Student: The target is an SCP2 sterol-binding domain-containing protein from a Candidatus Helarchaeota archaeon, and the design is a 90-residue minibinder.

Target: MDEIKGLVDRIYTDSNLKAEVASWIDKYDGKIIEFQIGESSISVILTKERWKLIEDSYPSPDVTFISSKEVFTDLIKGSLKISQGLKGEKLQVYGNFHDLKEFFEIIKKGR

Starting design: DEFDEVIRRQVRFFEDRYGVRLTEEQIERIRREMRRYLEDPERRFEDRRRDFREYLRSGPGRRLGLEELIRNFARNPFSLPSFAEFLRRQ

The predicted pose of the binder on its target:
């Protein structure tokens, strides 16, 4: 999904947002974020220096987001608030709540 | 008791996501390990770093067995009062 690529690319291009990612994952070698979009999965691997997007699931993601392509597009564009997606059951989340909170704050700044 | 309530909700979420039912022994193991990782975050960081390296080496598309899923679930203890969105899945 090109919107996810665009978002992560903006985060790593912005030196301040990249530093926030580095601070978040400081105790780890990296984080694995999964997006389940309908019946498809993509995984985003985040490290301090770079990112990688894989069009498949990855073992044991730290956070999994589950939604439709349309909802993910709206969330990334900012026309749908993350809290509204969660409350309306348009967006489901599984995984580590600390990582969820950290990633959401960075998404808000990068979108 | 507050911790036990959180564990029950997280176990239910796990069971719904993977279509399984955990035994009382498995749930107790999860409880013990989550408490242990809350009390020793450096061990949690080390164990997760090791897992991350292993998963990068093994590559995408690998499916985890139930025991490994349980082990990975137990390593991610929850500490924030912002469980509201997950509680709606009751």
């Amino acid at each position: 999904m090109d919107e996810i690529k665009g978002l992560v690319d903006r985060i790593y291009t912005d030196s301040n947002l990249k530093a926030e990612v580095a601070s978040w994952i400081d105790k780890y070698d990296g984080k694995i974020i999964e997006f389940q979009i309908g019946e498809s999965s993509i995984s985003v691997i985040l490290t301090k220096e770079r990112w990688k997007l894989i069009e498949d699931s990855y073992p044991s993601p730290d956070v999994t987001f589950i939604s439709s392509k349309e909802v993910f597009t709206d969330l990334i564009k900012g026309s749908l608030k993350i809290s509204q997606g969660l409350k309306g059951e348009k967006l489901q989340v599984y995984g580590n709540f600390h990582d969820l909170k950290e990633f959401f704050e960075i998404i808000k700044k990068g979108r | 008791d507050e911790f036990d309530e959180v564990i029950r909700r997280q176990v239910r979420f796990f069971e719904d996501r993977y279509g399984v039912r955990l035994t009382e022994e498995q749930i107790e193991r999860i409880r013990r390990e989550m408490r242990r990782y809350l009390e020793d975050p450096e061990r949690r960081f080390e164990d997760r770093r090791r897992d991350f390296r292993e998963y990068l080496r093994s590559g995408p598309g690998r499916r985890l067995g139930l025991e490994e899923l349980i082990r990975n679930f137990a390593r991610n203890p929850f500490s924030l009062p912002s469980f509201a969105e997950f509680l709606r899945r009751q």

How does the binder sit?

Tutor: In its third helix, F45 and R49 lie against target K27 and Y28, F52 covers target D29 through I32 and I45, and R48 and R53 form salt bridges with target D62 and D29. From the first helix, R17 pairs with target E34 and F13 touches target Y94. The fourth helix reaches target S60 and G95 through F97. All structures and outcomes here are computed, with no experiment behind them.

Student: Suppose the first trial's R48Q/F52M/R89P were present. Would this be a poorer binder?

Tutor: Yes, a far poorer one in the prediction, with no reliable placement. Glutamine lacks R48's charge for target D62, methionine lacks F52's flat ring, and proline can disrupt a helix. Any of them could be responsible.

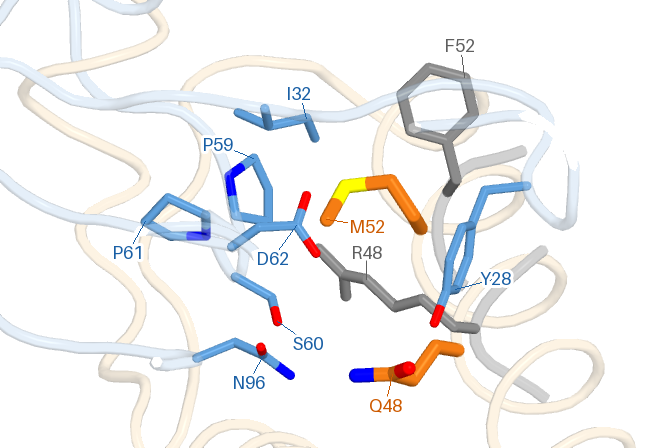
F52M and R48Q overlaid on the earlier pose near target Y28, I32 and D62, with old side chains gray, new ones orange and target residues blue. The close-ups each come from a single predicted structure, whose polar contacts are dashed; only those that persist from model to model count as bonds in the text.

Student: Real talk, is F52L/F83V bad news for binding?

Tutor: Yes, predicted binding suffers. L52 touches only target Y28 and I32, where phenylalanine covered a broad patch, and V83 no longer reaches target F97. The smaller side chains probably leave too much surface uncovered.

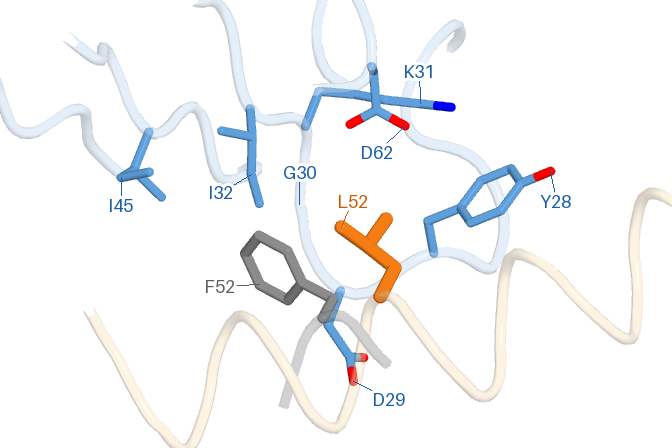
F52L beside target Y28, I32 and I45.

Student: Is F45A/G65S/F83Y better, worse or the same as the best design so far?

Tutor: Probably worse, as modelled. A45 still meets target K27 and Y28, Y83 still meets target F97, and S65 makes no lasting contact. The pose shifts and binder G61 loses its backbone hydrogen bond to target S57, but no single cause stands out.

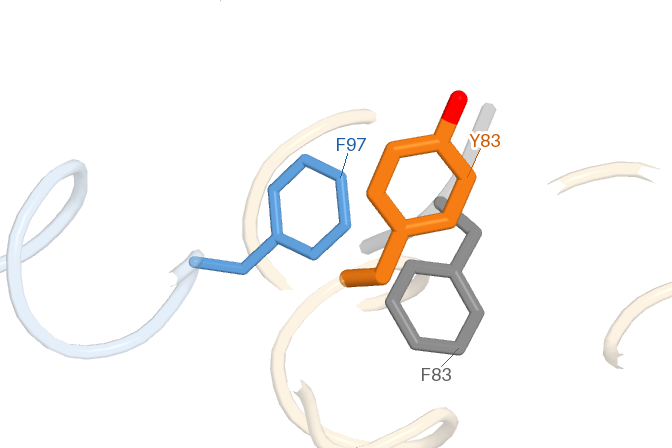
F83Y beside target F97.

Student: Does R17M/N72Q improve binding?

Tutor: No, predicted binding is far worse, and no dependable pose emerges. Methionine cannot replace R17's salt bridge to target E34, and the longer glutamine may misplace the amide that N72 offers target S60.

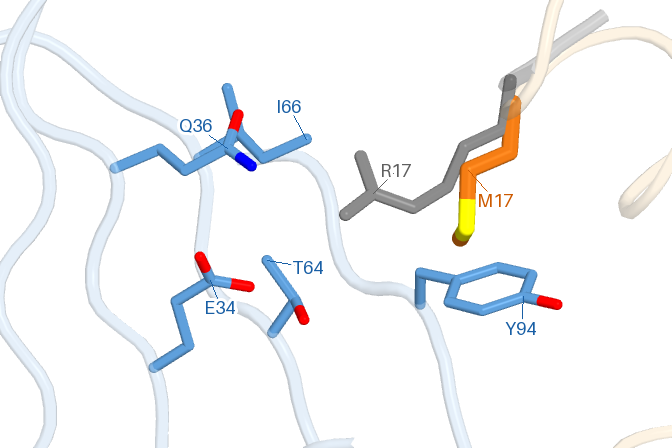
R17M overlaid on the earlier pose near target E34 and Y94.

Student: Would F45I/R49H make it a poorer binder?

Tutor: Yes, far poorer by prediction, with its position left uncertain. Both original residues rest against target K27 and Y28, and R49 hydrogen-bonds to that lysine's backbone. Histidine may be too short for this, and isoleucine offers no ring to the tyrosine.

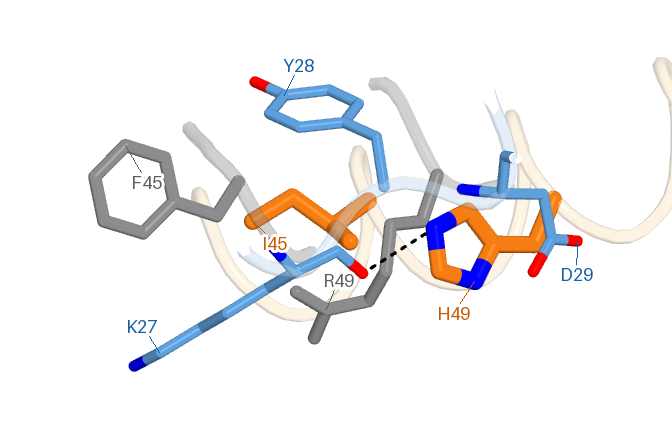
R49H and F45I near target K27, Y28 and D29.

Student: Is Q10G/L64K bad news?

Tutor: Yes, predicted binding suffers badly, and the complex is unresolved. Lysine brings a charge to where L64 meets the nonpolar ring of target P59. Q10 has no consistent contact here, but glycine could loosen its helix.

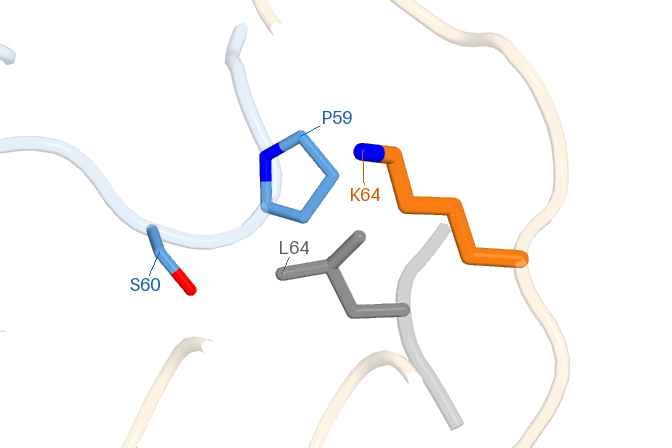
L64K near target P59 and S60.

Student: Where does F52Y/R88K stand against the best design so far?

Tutor: It is predicted to be far worse, with no trustworthy pose. R88 only grazes target L86 and K87, and lysine keeps its charge. My suspicion falls on the tyrosine hydroxyl, which may not fit around target I32 and I45, though the pair cannot prove that.

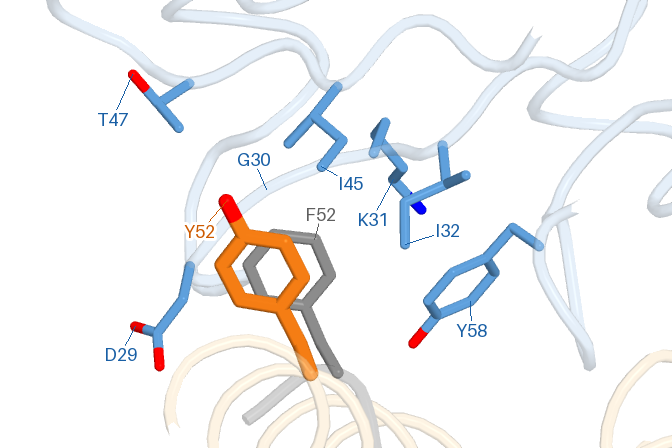
F52Y near target G30, I32 and I45.

Student: Does R49A/N72A help binding?

Tutor: No, the prediction is far worse and settles on no clear arrangement. Alanine side chains cannot make R49's hydrogen bond to the target K27 backbone or N72's to target S60, so two separate anchors are presumably lost together.

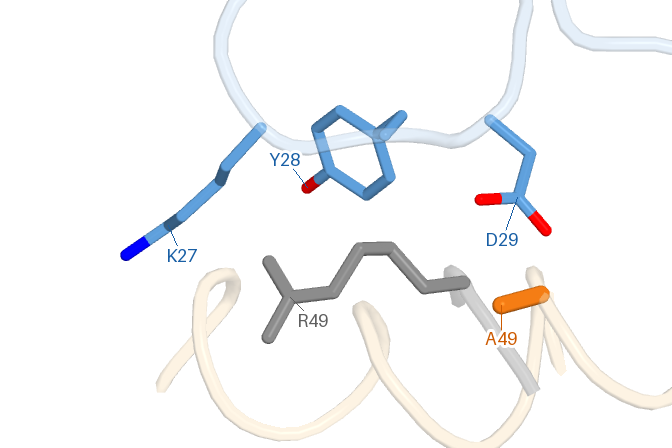
R49A near target K27, Y28 and D29.

Student: Suppose it carried R49V/F52L. Would it bind more poorly?

Tutor: Yes, far more poorly in the model, with no convincing placement. Valine lacks R49's reach and hydrogen-bond donors, and leucine is smaller than F52. The leucine still allowed a pose alongside F83V, which hints that losing R49 adds damage.

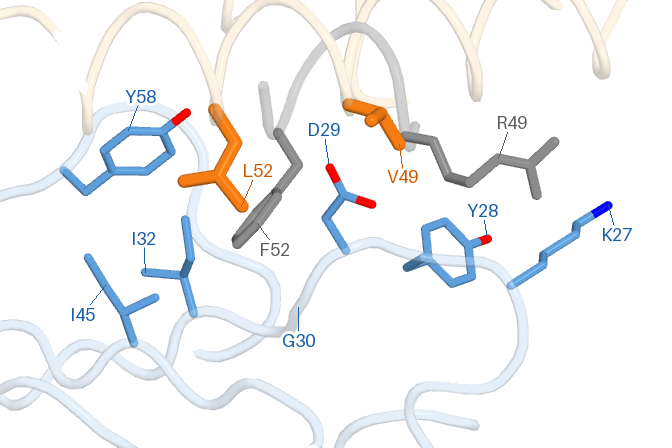
F52L and R49V near target K27, D29 and I32.

Student: Real talk, is Y18R/L56H/R62H bad news?

Tutor: Yes, predicted binding falls steeply, leaving the pose in doubt. L56 nestles against target I45 and Y58, a greasy spot that may reject polar histidine. But R62's contact with target P59 is also at stake, and Y18, though it has no regular target contact, might support the fold.

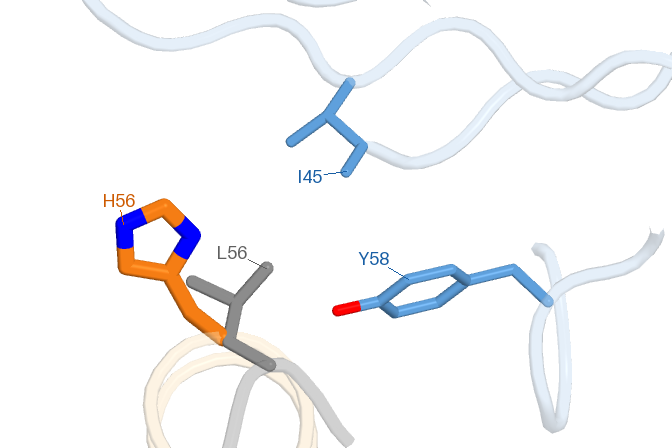
L56H near target I45 and Y58.

Student: Is P77L/P81I/F83Y better, worse or the same?

Tutor: Better, by prediction, so it becomes the best design so far. L77 gains a contact with target G95, Y83 touches target L86 as well as F97, and I81 stays clear of the target. The pose shifts: Q10 now hydrogen-bonds to the backbone of target V93 and G95, while R48 lets go of target S60. F83Y also appeared in a probably worse variant, so replacing the prolines, which may regularize the fourth helix, is a plausible but unisolated cause.

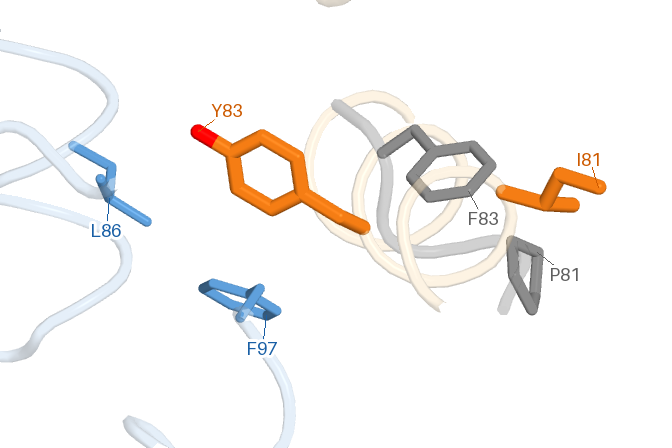
F83Y and P81I with target L86 and F97.

Student: On that new base, does R48F/L56F/N72E improve binding?

Tutor: No, it is computed to be far worse, with no credible pose. Phenylalanine at 48 gives up the salt bridge to target D62, and at 56 it may crowd target I45. Glutamate replaces the amide that bonds to target S60, bringing negative charge to a loop that already holds target D62.

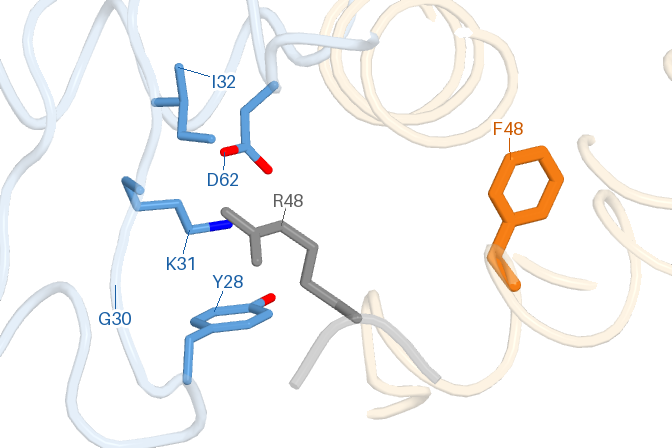
R48F overlaid on the earlier pose near target Y28, K31 and D62.

Student: Would R48K/G59Y/L87N make a poorer binder?

Tutor: No, it is predicted to be about as good, and it is not carried forward. K48 keeps the contact with target Y28 and the salt bridge to target D62, suggesting that positive charge is what counts there. Y59 settles against target I54 and Y58, but binder Y55 and P60 lose their hold on that tyrosine, perhaps cancelling the gain. N87 gives up only a faint contact with target L86.

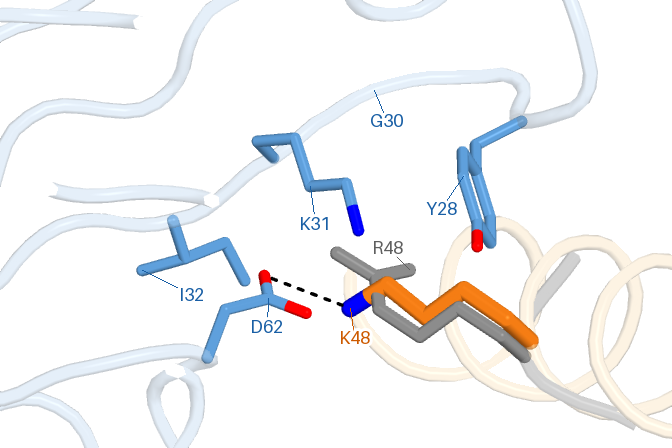
R48K beside target Y28, K31 and D62.

Student: Is L38A/R43A bad news for binding?

Tutor: No, good news: predicted binding rises, and this is now the best design so far. Neither position engages the target before or after, so the effect seems indirect. R48 trades the backbone of target G30 for that of target S60, moving away from the like charge of target K31. F52 regains target K31, and L80 regains target F97. Alanine may help the helices settle, but the contacts do not show how.

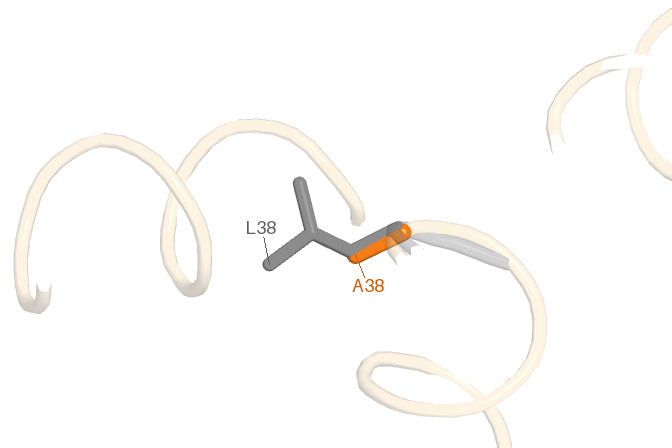
L38A, with no target residue close enough to be drawn.

Student: How does F45A/S58R compare with that design?

Tutor: Worse, as predicted. A45 still touches target K27 and Y28, though with much less side chain, and position 58 stays off the target. R48 leaves the target S60 backbone and returns toward target K31, while F52 loses that lysine, undoing much of the last rearrangement.

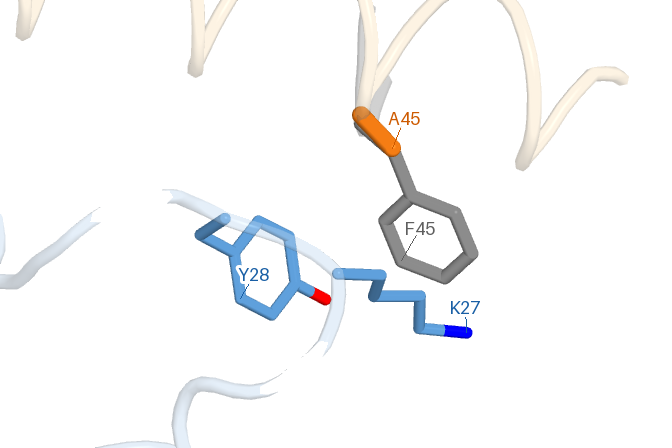
F45A beside target K27 and Y28.

Student: Does F45A/S58R/A84L improve on the best design so far?

Tutor: No, it makes predicted binding worse. Neither R58 nor L84 engages the target, and this time A45 loses touch too. R48 slips off target Y28, and R49 loses its bond to the target K27 backbone, so this stretch of helix seems less firmly seated.

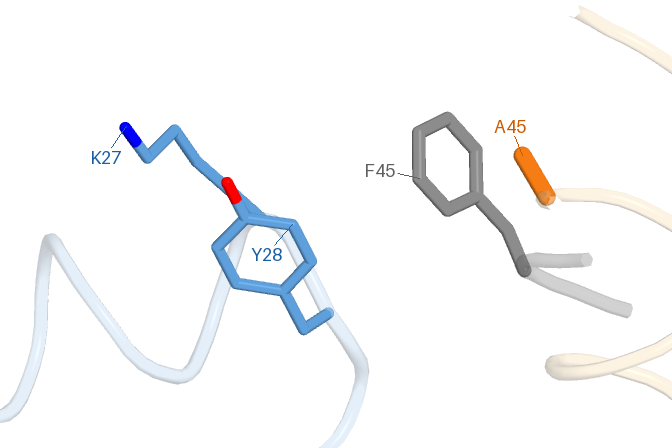
F45A with target K27 and Y28.

Student: Suppose the set were F45A/S58R/G65S. A poorer binder?

Tutor: Yes, poorer in the prediction. A45 keeps its neighbors, and neither R58 nor S65 holds the target. R48 again drifts toward target K31, and Y55 loses target S60. The pattern matches F45A/S58R, so G65S appears to change little.

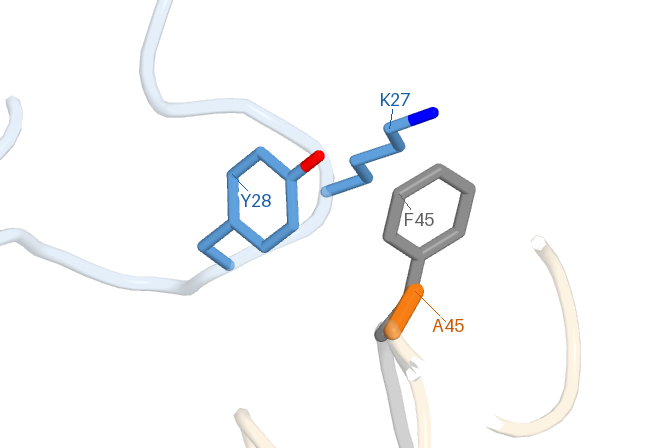
F45A near target K27 and Y28.

Student: And is F45A/F73L bad news?

Tutor: Yes, predicted binding suffers greatly. A45 retains only target Y28, R48 loses the target S60 backbone, and N76 loses its hydrogen bonds to the backbone of target P61 and D62. Position 73 has no stable target contact with either side chain here, so the phenylalanine may brace the binder internally. Every variant replacing F45 looks poorer, although none changes it alone.

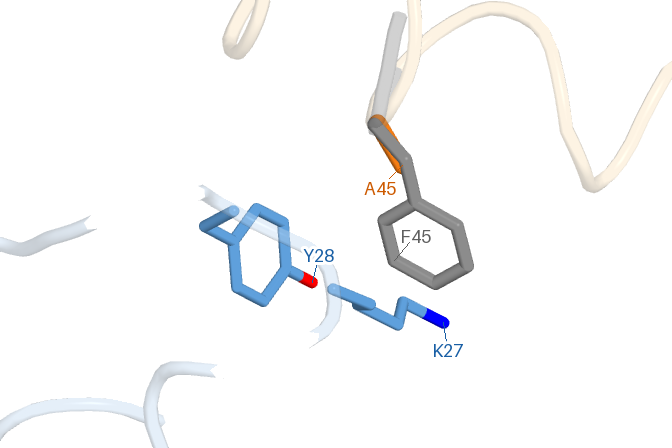
F45A next to target K27 and Y28.

Student: Which design is best overall?

Tutor: The one combining P77L/P81I/F83Y with L38A/R43A. It is predicted to bind far better than the start, with a confidently modelled interface.

Final design: DEFDEVIRRQVRFFEDRYGVRLTEEQIERIRREMRRYAEDPEARFEDRRRDFREYLRSGPGRRLGLEELIRNFARNLFSLISYAEFLRRQ

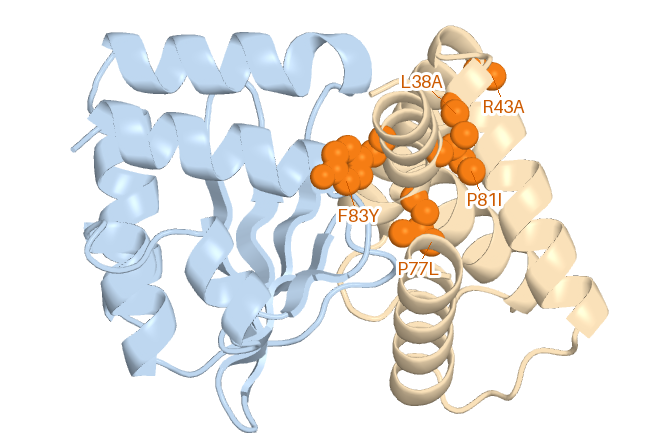
The whole final complex, with the target pale blue, the binder pale orange and side chains that differ from the start as orange spheres.

Student: So what does this target want from a binder?

Tutor: The predictions favor phenylalanine at 45 against target K27 and Y28, phenylalanine at 52 over target D29 through I32 and I45, and leucines at 56 and 64 for target I45 and P59. They favor a positive side chain at 48 for target D62, arginine at 49 for the target K27 backbone, and arginines at 17 and 53 for target E34 and D29. Small polar amides suit the rest: Q10 and N76 bond to target backbone, and N72 to target S60. F13, L77 and L80 cover target Y94, G95 and F97.

Since the substitutions come in groups, these preferences are inferences. They argue against shrinking the ring at 45, replacing the one at 52, making the leucines polar or removing those charged and hydrogen-bonding anchors. The predicted gains come with those residues left intact, the prolines at 77 and 81 replaced, and alanines placed away from the interface.